Engineer: The target is a tetratricopeptide repeat protein from Alphaproteobacteria, possibly a single domain of it, and the binder is a nanobody.

Target sequence: MKENKLVKVDKLIRERKIDEAQFELSKLGSEFYKNPEYLYLRGKIFYLNKLYYLAIDTLLIALEFEQNNKNYNLIAEIYDVLGNKELSKKFLNFNSRLMAANSLKDELSGIYRKNH

Starting nanobody: QVQLQESGGGLVQAGGSLTLSCAVSGLTFSSYNFGWFRQAPGKEREFVAAIIVVNGLRYYTDSVKGRFTISRDNAKNTVFLQMNSLKPEDTAVYYCAANPARDWFGVAGPDGMDYWGQGTQVTVSS

In silico complex, binder last:
């Protein structure tokens, strides 16, 4: 139900229908305002509208609810566009550490059913 | 304090036109998004149109697209809804609403607007 509406927005972004994606996202009520995927999509749409600091602020809020590779990666991309290589590298480092931690967690926990 | 005052409603025959106005006071007009919502008897309030202050984008619900136009006049602190080719199903109380520029992702949703007018009745007869 909530995921279905967010999947529609993500699809519109992938189809390069940014104004439509923004409108569909703007229809959603307050039950989404703390949802990490919703916040990622908001940040992505801000970024695609070149509202870089709004995008970063939104993605940082999303990370407060759930750490996620795509948020770190997008923040790093935005700082690169802004010419701040130091912060861009910092967020790429967070992304790399998250991926390494997730890989180690899977290995140590023995969760390999998807790994075959 | 913040006031949104709608005017321009009334009775009109199907196919006719009306212009709604929303006079805004008590806020920095250029820092807000504005929208129109409507509520027909026995139905939930529904989104009609919005104008986004940051980039000037205008959103419309599908049933009014091509017939309704939202606009704003910064000199008069007034928001307009031009309604053409009116249909009986457009009959409703129309509300003007506002939220701050940074909250534009709430303009079309049920919970996103901070300020509301008292509404103006539009009645479209057959």
């Amino acid at each position: 139900m909530k995921e279905n509406k967010l999947v529609k927005v993500d699809k519109l972004i992938r189809e390069r229908k940014i104004d439509e994606a923004q409108f569909e996202l703007s229809k959603l009520g307050s039950e989404f305002y703390k949802n990490p995927e919703y916040l990622y999509l908001r940040g992505k749409i801000f970024y695609l509208n070149k509202l870089y600091y709004l995008a970063i602020d939104t993605l940082l809020i999303a990370l407060e609810f759930e750490q996620n590779n795509k948020n770190y990666n997008l923040i790093a991309e935005i700082y690169d566009v802004l010419g701040n290589k130091e912060l861009s590298k910092k967020f790429l480092n967070f992304n790399s550490r998250l991926m390494a931690a997730n890989s180690l967690k899977d290995e140590l926990s023995g969760i390999y059913r998807k790994n075959h | 304090q913040v006031q949104l005052q709608e005017s321009g409603g009334g009775l009109v025959q199907a196919g006719g036109s009306l212009t709604l106005s929303c006079a805004v006071s008590g806020l920095t007009f250029s820092s807000y998004n504005f929208g129109w919502f409507r509520q027909a008897p026995g139905k939930e309030r529904e989104f009609v149109a919005a104008i986004i202050v940051v980039n000037g984008l205008r959103y419309y619900t599908d049933s009014v697209k091509g017939r309704f136009t939202i606009s704003r006049d910064n000199a008069k602190n007034t928001v307009f809804l031009q309604m053409n080719s009116l249909k009986p199903e457009d009959t409703a109380v129309y509300y003007c609403a506002a939220n701050p520029a940074r909250d534009w992702f709430g303009v079309a949703g049920p919970d996103g607007m901070d300020y509301w007018g008292q509404g103006t009745q539009v009645t479209v007869s057959s």

How does the starting design sit?

Analyst: Mostly through CDR3, numbering each chain sequentially rather than by an antibody scheme. The binder's Trp104 and Phe105 lie against a largely hydrophobic helical patch that includes the target's Ile45, Phe46 and Leu51. Further along the loop, Ala108 and Gly109 make backbone hydrogen bonds with the target's Ser26, and Asp111 hydrogen-bonds to its Ser30. From CDR2, Leu57 meets the target's Asp19, while Tyr59 hydrogen-bonds to its Gln22 and shares its Phe23 with framework residue Phe47. All structures and binding effects here are computed, and would need experiments to confirm them.

Engineer: What happens with lysine in place of Tyr59, together with lysine in place of Gly112?

Analyst: That variant scores far below the starting design, our baseline. Tyr59 offers a ring and a hydroxyl to the target's Gln22 and Phe23, whereas Gly112, in CDR3, only grazes the target's Tyr33. Losing the ring could be costly, as could crowding the loop, but the model finds no reliable pose and the changes cannot be separated.

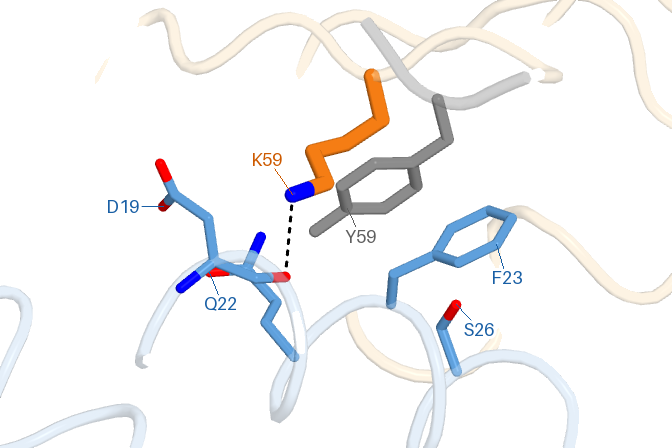
Lysine in place of Tyr59, near the target's Asp19, Gln22, Phe23 and Ser26, with the old side chain gray, the new one orange and target residues blue. Dashes in these pictures mark polar contacts in a single prediction; only those that persist from model to model count as bonds in the text.

Engineer: And tyrosine in place of Trp104?

Analyst: It is predicted to impair binding severely. The tryptophan rests on the target's Gln22, Phe46 and Leu51, and with tyrosine the placement becomes uncertain. A smaller ring with a polar tip probably covers this greasy patch less well.

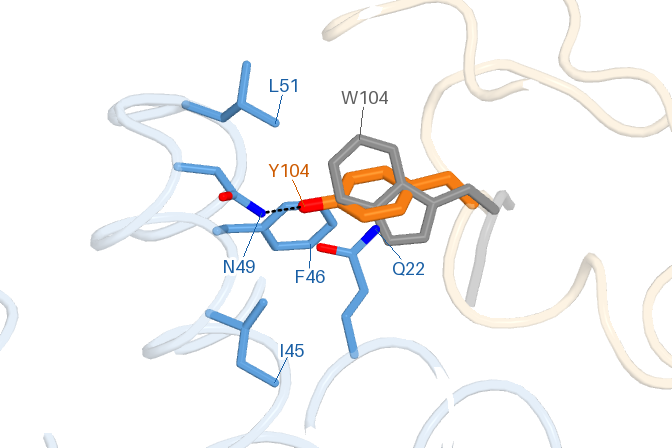
Tyrosine in place of Trp104, with the target's Gln22, Ile45, Phe46, Asn49 and Leu51.

Engineer: What about threonine in place of Tyr59, plus glutamine in place of Gly109?

Analyst: By the model, the pair is much less likely to bind. Threonine is probably too short to replace tyrosine against the target's Gln22 and Phe23, and glutamine adds a side chain where the binder's backbone bonds to the target's Ser26. Without a dependable pose, either change could be responsible.

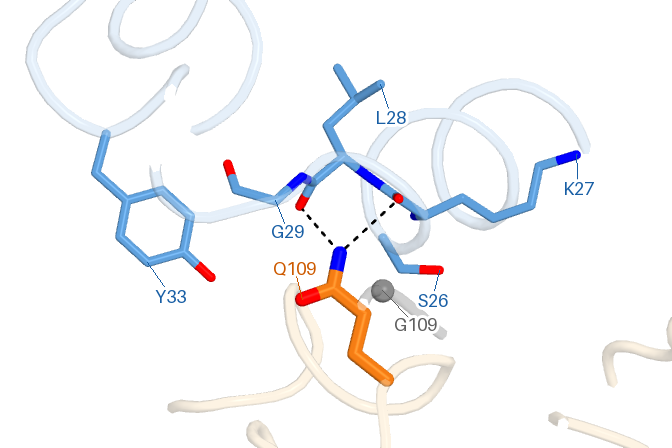
Glutamine in place of Gly109, beside the target's Ser26, Lys27, Leu28 and Gly29.

Engineer: Suppose we pair lysine in place of Tyr59 with tyrosine in place of Phe105.

Analyst: The modelled interaction gets much weaker, and no trustworthy arrangement emerges. Phe105 nestles among the target's Gln22, Leu25, Arg42, Ile45 and Phe46, where an added hydroxyl might be hard to bury. But Tyr59 is lost too, so this says little about tyrosine at 105 alone.

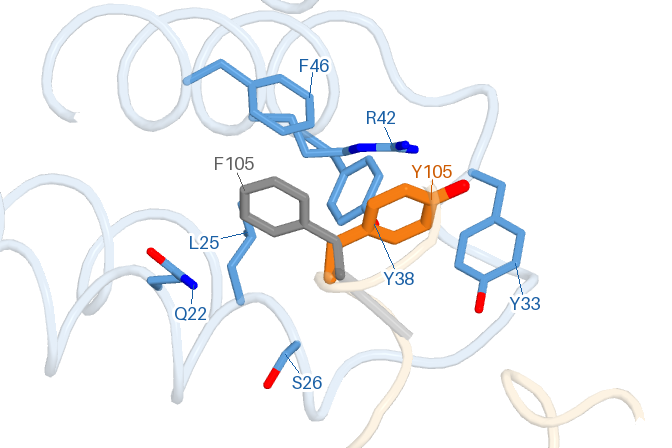
Tyrosine in place of Phe105, laid onto the earlier design's pose near the target's Gln22, Leu25, Arg42 and Phe46.

Engineer: How does lysine in place of Val107 fare?

Analyst: It scores far below the baseline. This CDR3 valine only brushes the target's Ser26, and the variant has no convincing pose, so contacts don't explain the drop. Valine may help shape the loop.

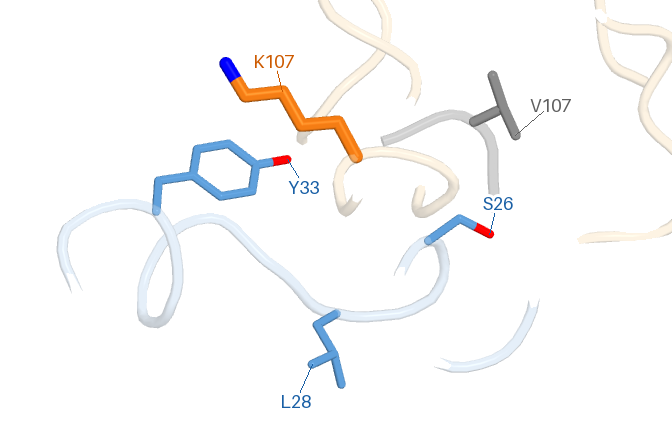
Lysine in place of Val107, laid onto the earlier design's pose near the target's Ser26, Leu28 and Tyr33.

Engineer: What does glutamate in place of Asp111 do?

Analyst: It makes the design less likely to bind, by the model. Aspartate hydrogen-bonds to both the side chain and backbone of the target's Ser30, close to the like-charged Glu31. Glutamate keeps the charge but reaches further, which may spoil that geometry, though its pose is too uncertain to tell.

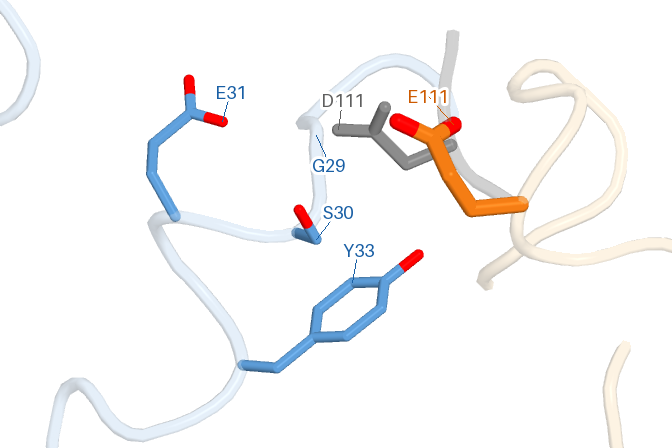
Glutamate in place of Asp111, with the target's Gly29, Ser30, Glu31 and Tyr33.

Engineer: And arginine in place of Gly106?

Analyst: This change is predicted to improve binding. Glycine hardly reaches the target's Ser26 and Tyr33, whereas arginine lies against Tyr33, plausibly because its long chain and flat charged end suit an aromatic ring. Its neighbours adjust: Trp104 picks up the target's Ile45, and Phe105 gains a backbone hydrogen bond with Ser26 while leaving Gln22, Leu25 and Ile45. The Arg106 variant becomes the baseline.

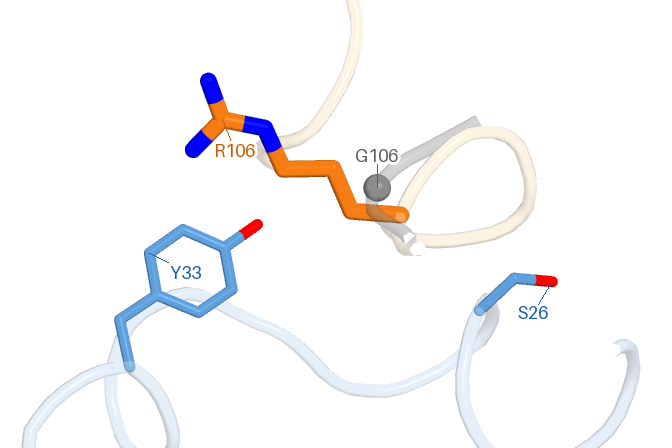
Arginine in place of Gly106, beside the target's Ser26 and Tyr33.

Engineer: What about lysine in place of that Arg106?

Analyst: It scores about level with the baseline. Lysine keeps the positive charge but only skims the target's Ser26 and Tyr33. Close packing on Tyr33 therefore seems not to be the whole story: charge, or simply replacing a flexible glycine, may matter. Arginine stays.

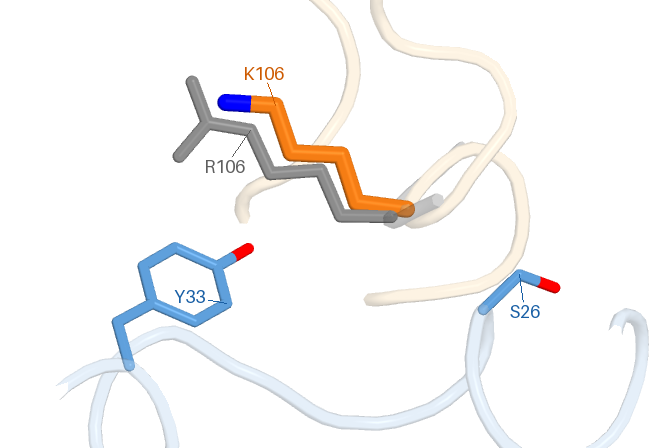
Lysine in place of Arg106, beside the target's Ser26 and Tyr33.

Engineer: What follows from glutamate in place of Ala108?

Analyst: A much weaker modelled interaction. Alanine tucks against the target's Phe23, Ser26 and Lys27 while its backbone bonds to Ser26. The glutamate variant cannot be placed with confidence, suggesting that a long, charged side chain fits poorly here, even with Lys27 nearby.

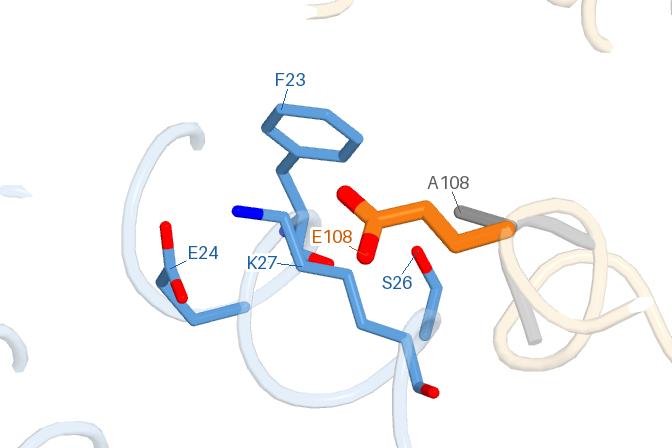
Glutamate in place of Ala108, laid onto the earlier design's pose near the target's Phe23, Glu24, Ser26 and Lys27.

Engineer: Take isoleucine in place of Phe105, together with histidine in place of Gly109.

Analyst: The modelled interaction gets stronger. Isoleucine keeps phenylalanine's contacts with the target's Ser26, Arg42 and Phe46 and adds Ile45. Histidine preserves the backbone bond to Ser26 and spreads over the target's Lys27, Leu28 and Gly29, although the binder's Pro110 loses touch with Gly29.

Elsewhere, the binder's Asp103 forms a salt bridge with the target's Arg42, and Arg106 hydrogen-bonds to the target's Tyr38 while nearing the positive charge of Arg42. Better coverage at both sites may help, but neither change can take the credit alone. Both go into the baseline.

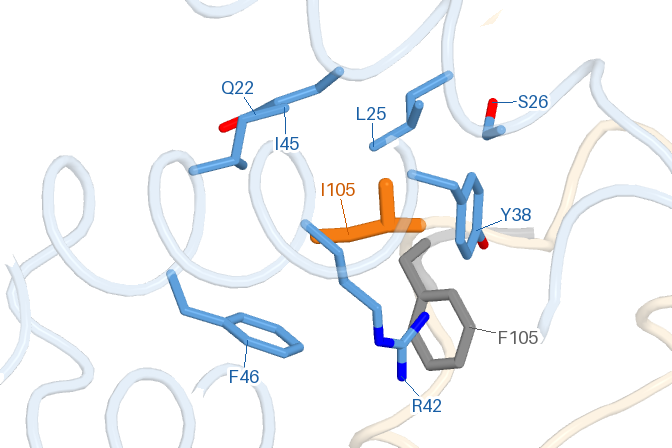
Isoleucine in place of Phe105, among the target's Ser26, Arg42, Ile45 and Phe46.

Engineer: How about arginine in place of Tyr59, on its own?

Analyst: That scores below the baseline. Arginine still touches the target's Phe23 and now reaches Asp19, hydrogen-bonding to its backbone, but tyrosine's bond to Gln22 is gone. Trp104 gains a backbone hydrogen bond to Gln22, evidently without making up the difference. An aromatic ring seems the better partner for Phe23, which is consistent with the earlier variants lacking Tyr59.

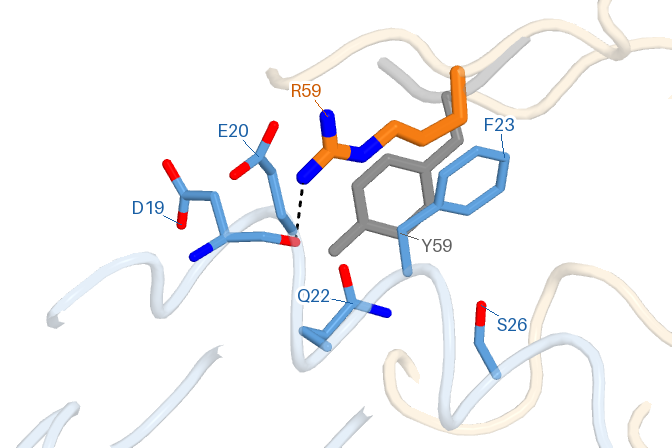
Arginine in place of Tyr59, with the target's Asp19, Glu20, Gln22 and Phe23.

Engineer: And threonine in place of Val107?

Analyst: The model rates it less likely to bind. Both residues make only glancing contact with the target's Ser26, so the interface offers no explanation. Threonine has nearly valine's shape but is polar. Taken with the lysine result, that suggests the loop prefers a nonpolar residue here.

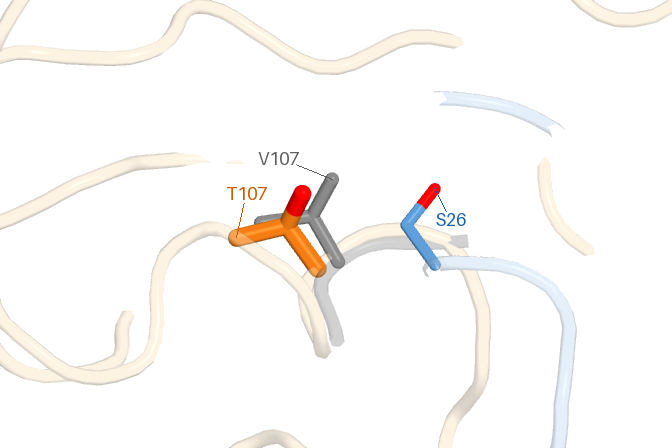
Threonine in place of Val107, next to the target's Ser26.

Engineer: What happens with leucine in place of Ile105?

Analyst: The variant scores above the baseline. Leucine holds on to the target's Ile45 and Phe46 and reaches Gln22, while giving up the Arg42 contact and the backbone bond to Ser26. Since the two side chains are isomers, shape is the likely reason: branching further from the backbone may suit this patch better. Leu105 is carried forward.

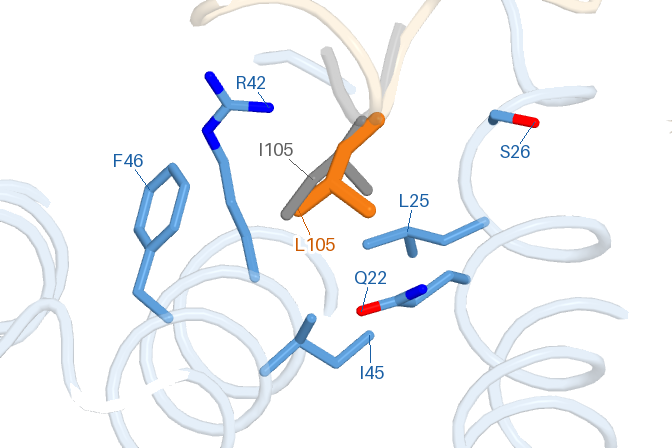
Leucine in place of Ile105, among the target's Gln22, Leu25, Arg42, Ile45 and Phe46.

Engineer: And glutamine in place of Asp103?

Analyst: Predicted binding is essentially unchanged. In this baseline the aspartate is only in marginal contact with the target's Arg42, no longer forming a salt bridge, and glutamine sits just as loosely. The negative charge appears to contribute little, and Asp103 stays.

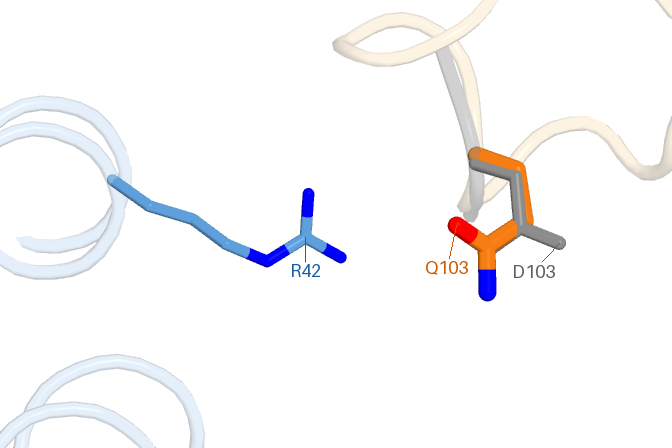
Glutamine in place of Asp103, near the target's Arg42.

Engineer: What about leucine in place of Ala108?

Analyst: It is predicted to impair binding. Leucine keeps alanine's contacts with the target's Phe23, Ser26 and Lys27, but the surroundings shift. The binder's Arg102 gains a backbone hydrogen bond to Arg42, and Trp104 meets Gln22 and Asn49. Meanwhile Phe47 leaves the target's Phe23, Leu57 leaves Asp19, and His109 loses its backbone bond to Ser26. The extra bulk probably pushes that side of the nanobody away, so a small residue looks preferable, as it does against glutamate.

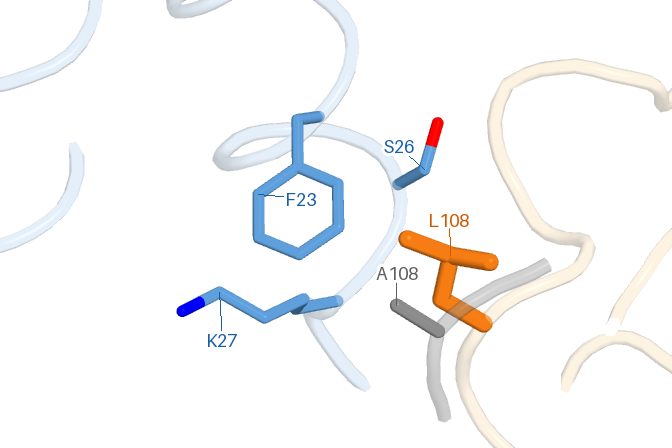
Leucine in place of Ala108, against the target's Phe23, Ser26 and Lys27.

Engineer: Which design comes out best overall?

Analyst: The one with leucine in place of Phe105, arginine in place of Gly106 and histidine in place of Gly109. It scores far above the starting design, and its predicted interface is confident.

Final nanobody: QVQLQESGGGLVQAGGSLTLSCAVSGLTFSSYNFGWFRQAPGKEREFVAAIIVVNGLRYYTDSVKGRFTISRDNAKNTVFLQMNSLKPEDTAVYYCAANPARDWLRVAHPDGMDYWGQGTQVTVSS

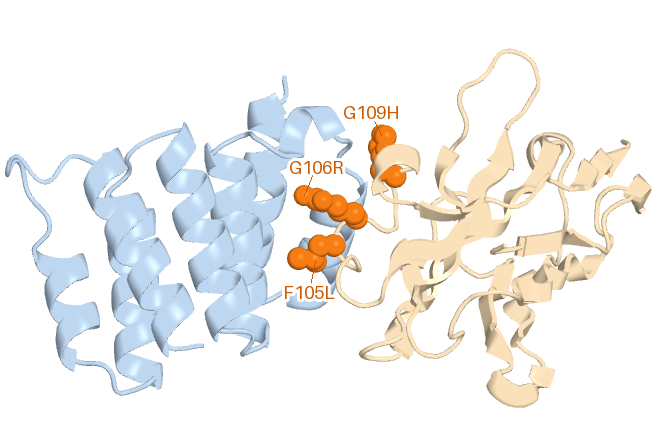
The whole final complex, with the target pale blue, the binder pale orange and the side chains that differ from the start as orange spheres.

Engineer: So what does this target want from a binder?

Analyst: The predictions favor hydrophobic cover for the target's Ile45, Phe46 and Leu51, supplied by the binder's broad Trp104 and by Leu105, which does better than isoleucine. They favor a long, positive side chain at 106, near the target's Tyr33, with arginine and lysine about equal. Small Ala108 lets the backbone bond to the target's Ser26, and His109 adds cover over Lys27 to Gly29, though its benefit is seen only alongside a change at 105. Short Asp111 suits the target's Ser30, and outside CDR3, Tyr59 and Phe47 give Phe23 aromatic partners.

The predictions argue against bulk at 108, polar or charged residues at 107, a smaller ring at 104, a longer acid at 111 and giving up the tyrosine at 59. They also caution against judging by contacts alone: Val107 matters while hardly touching the target, and Leu105 is favored despite losing a hydrogen bond.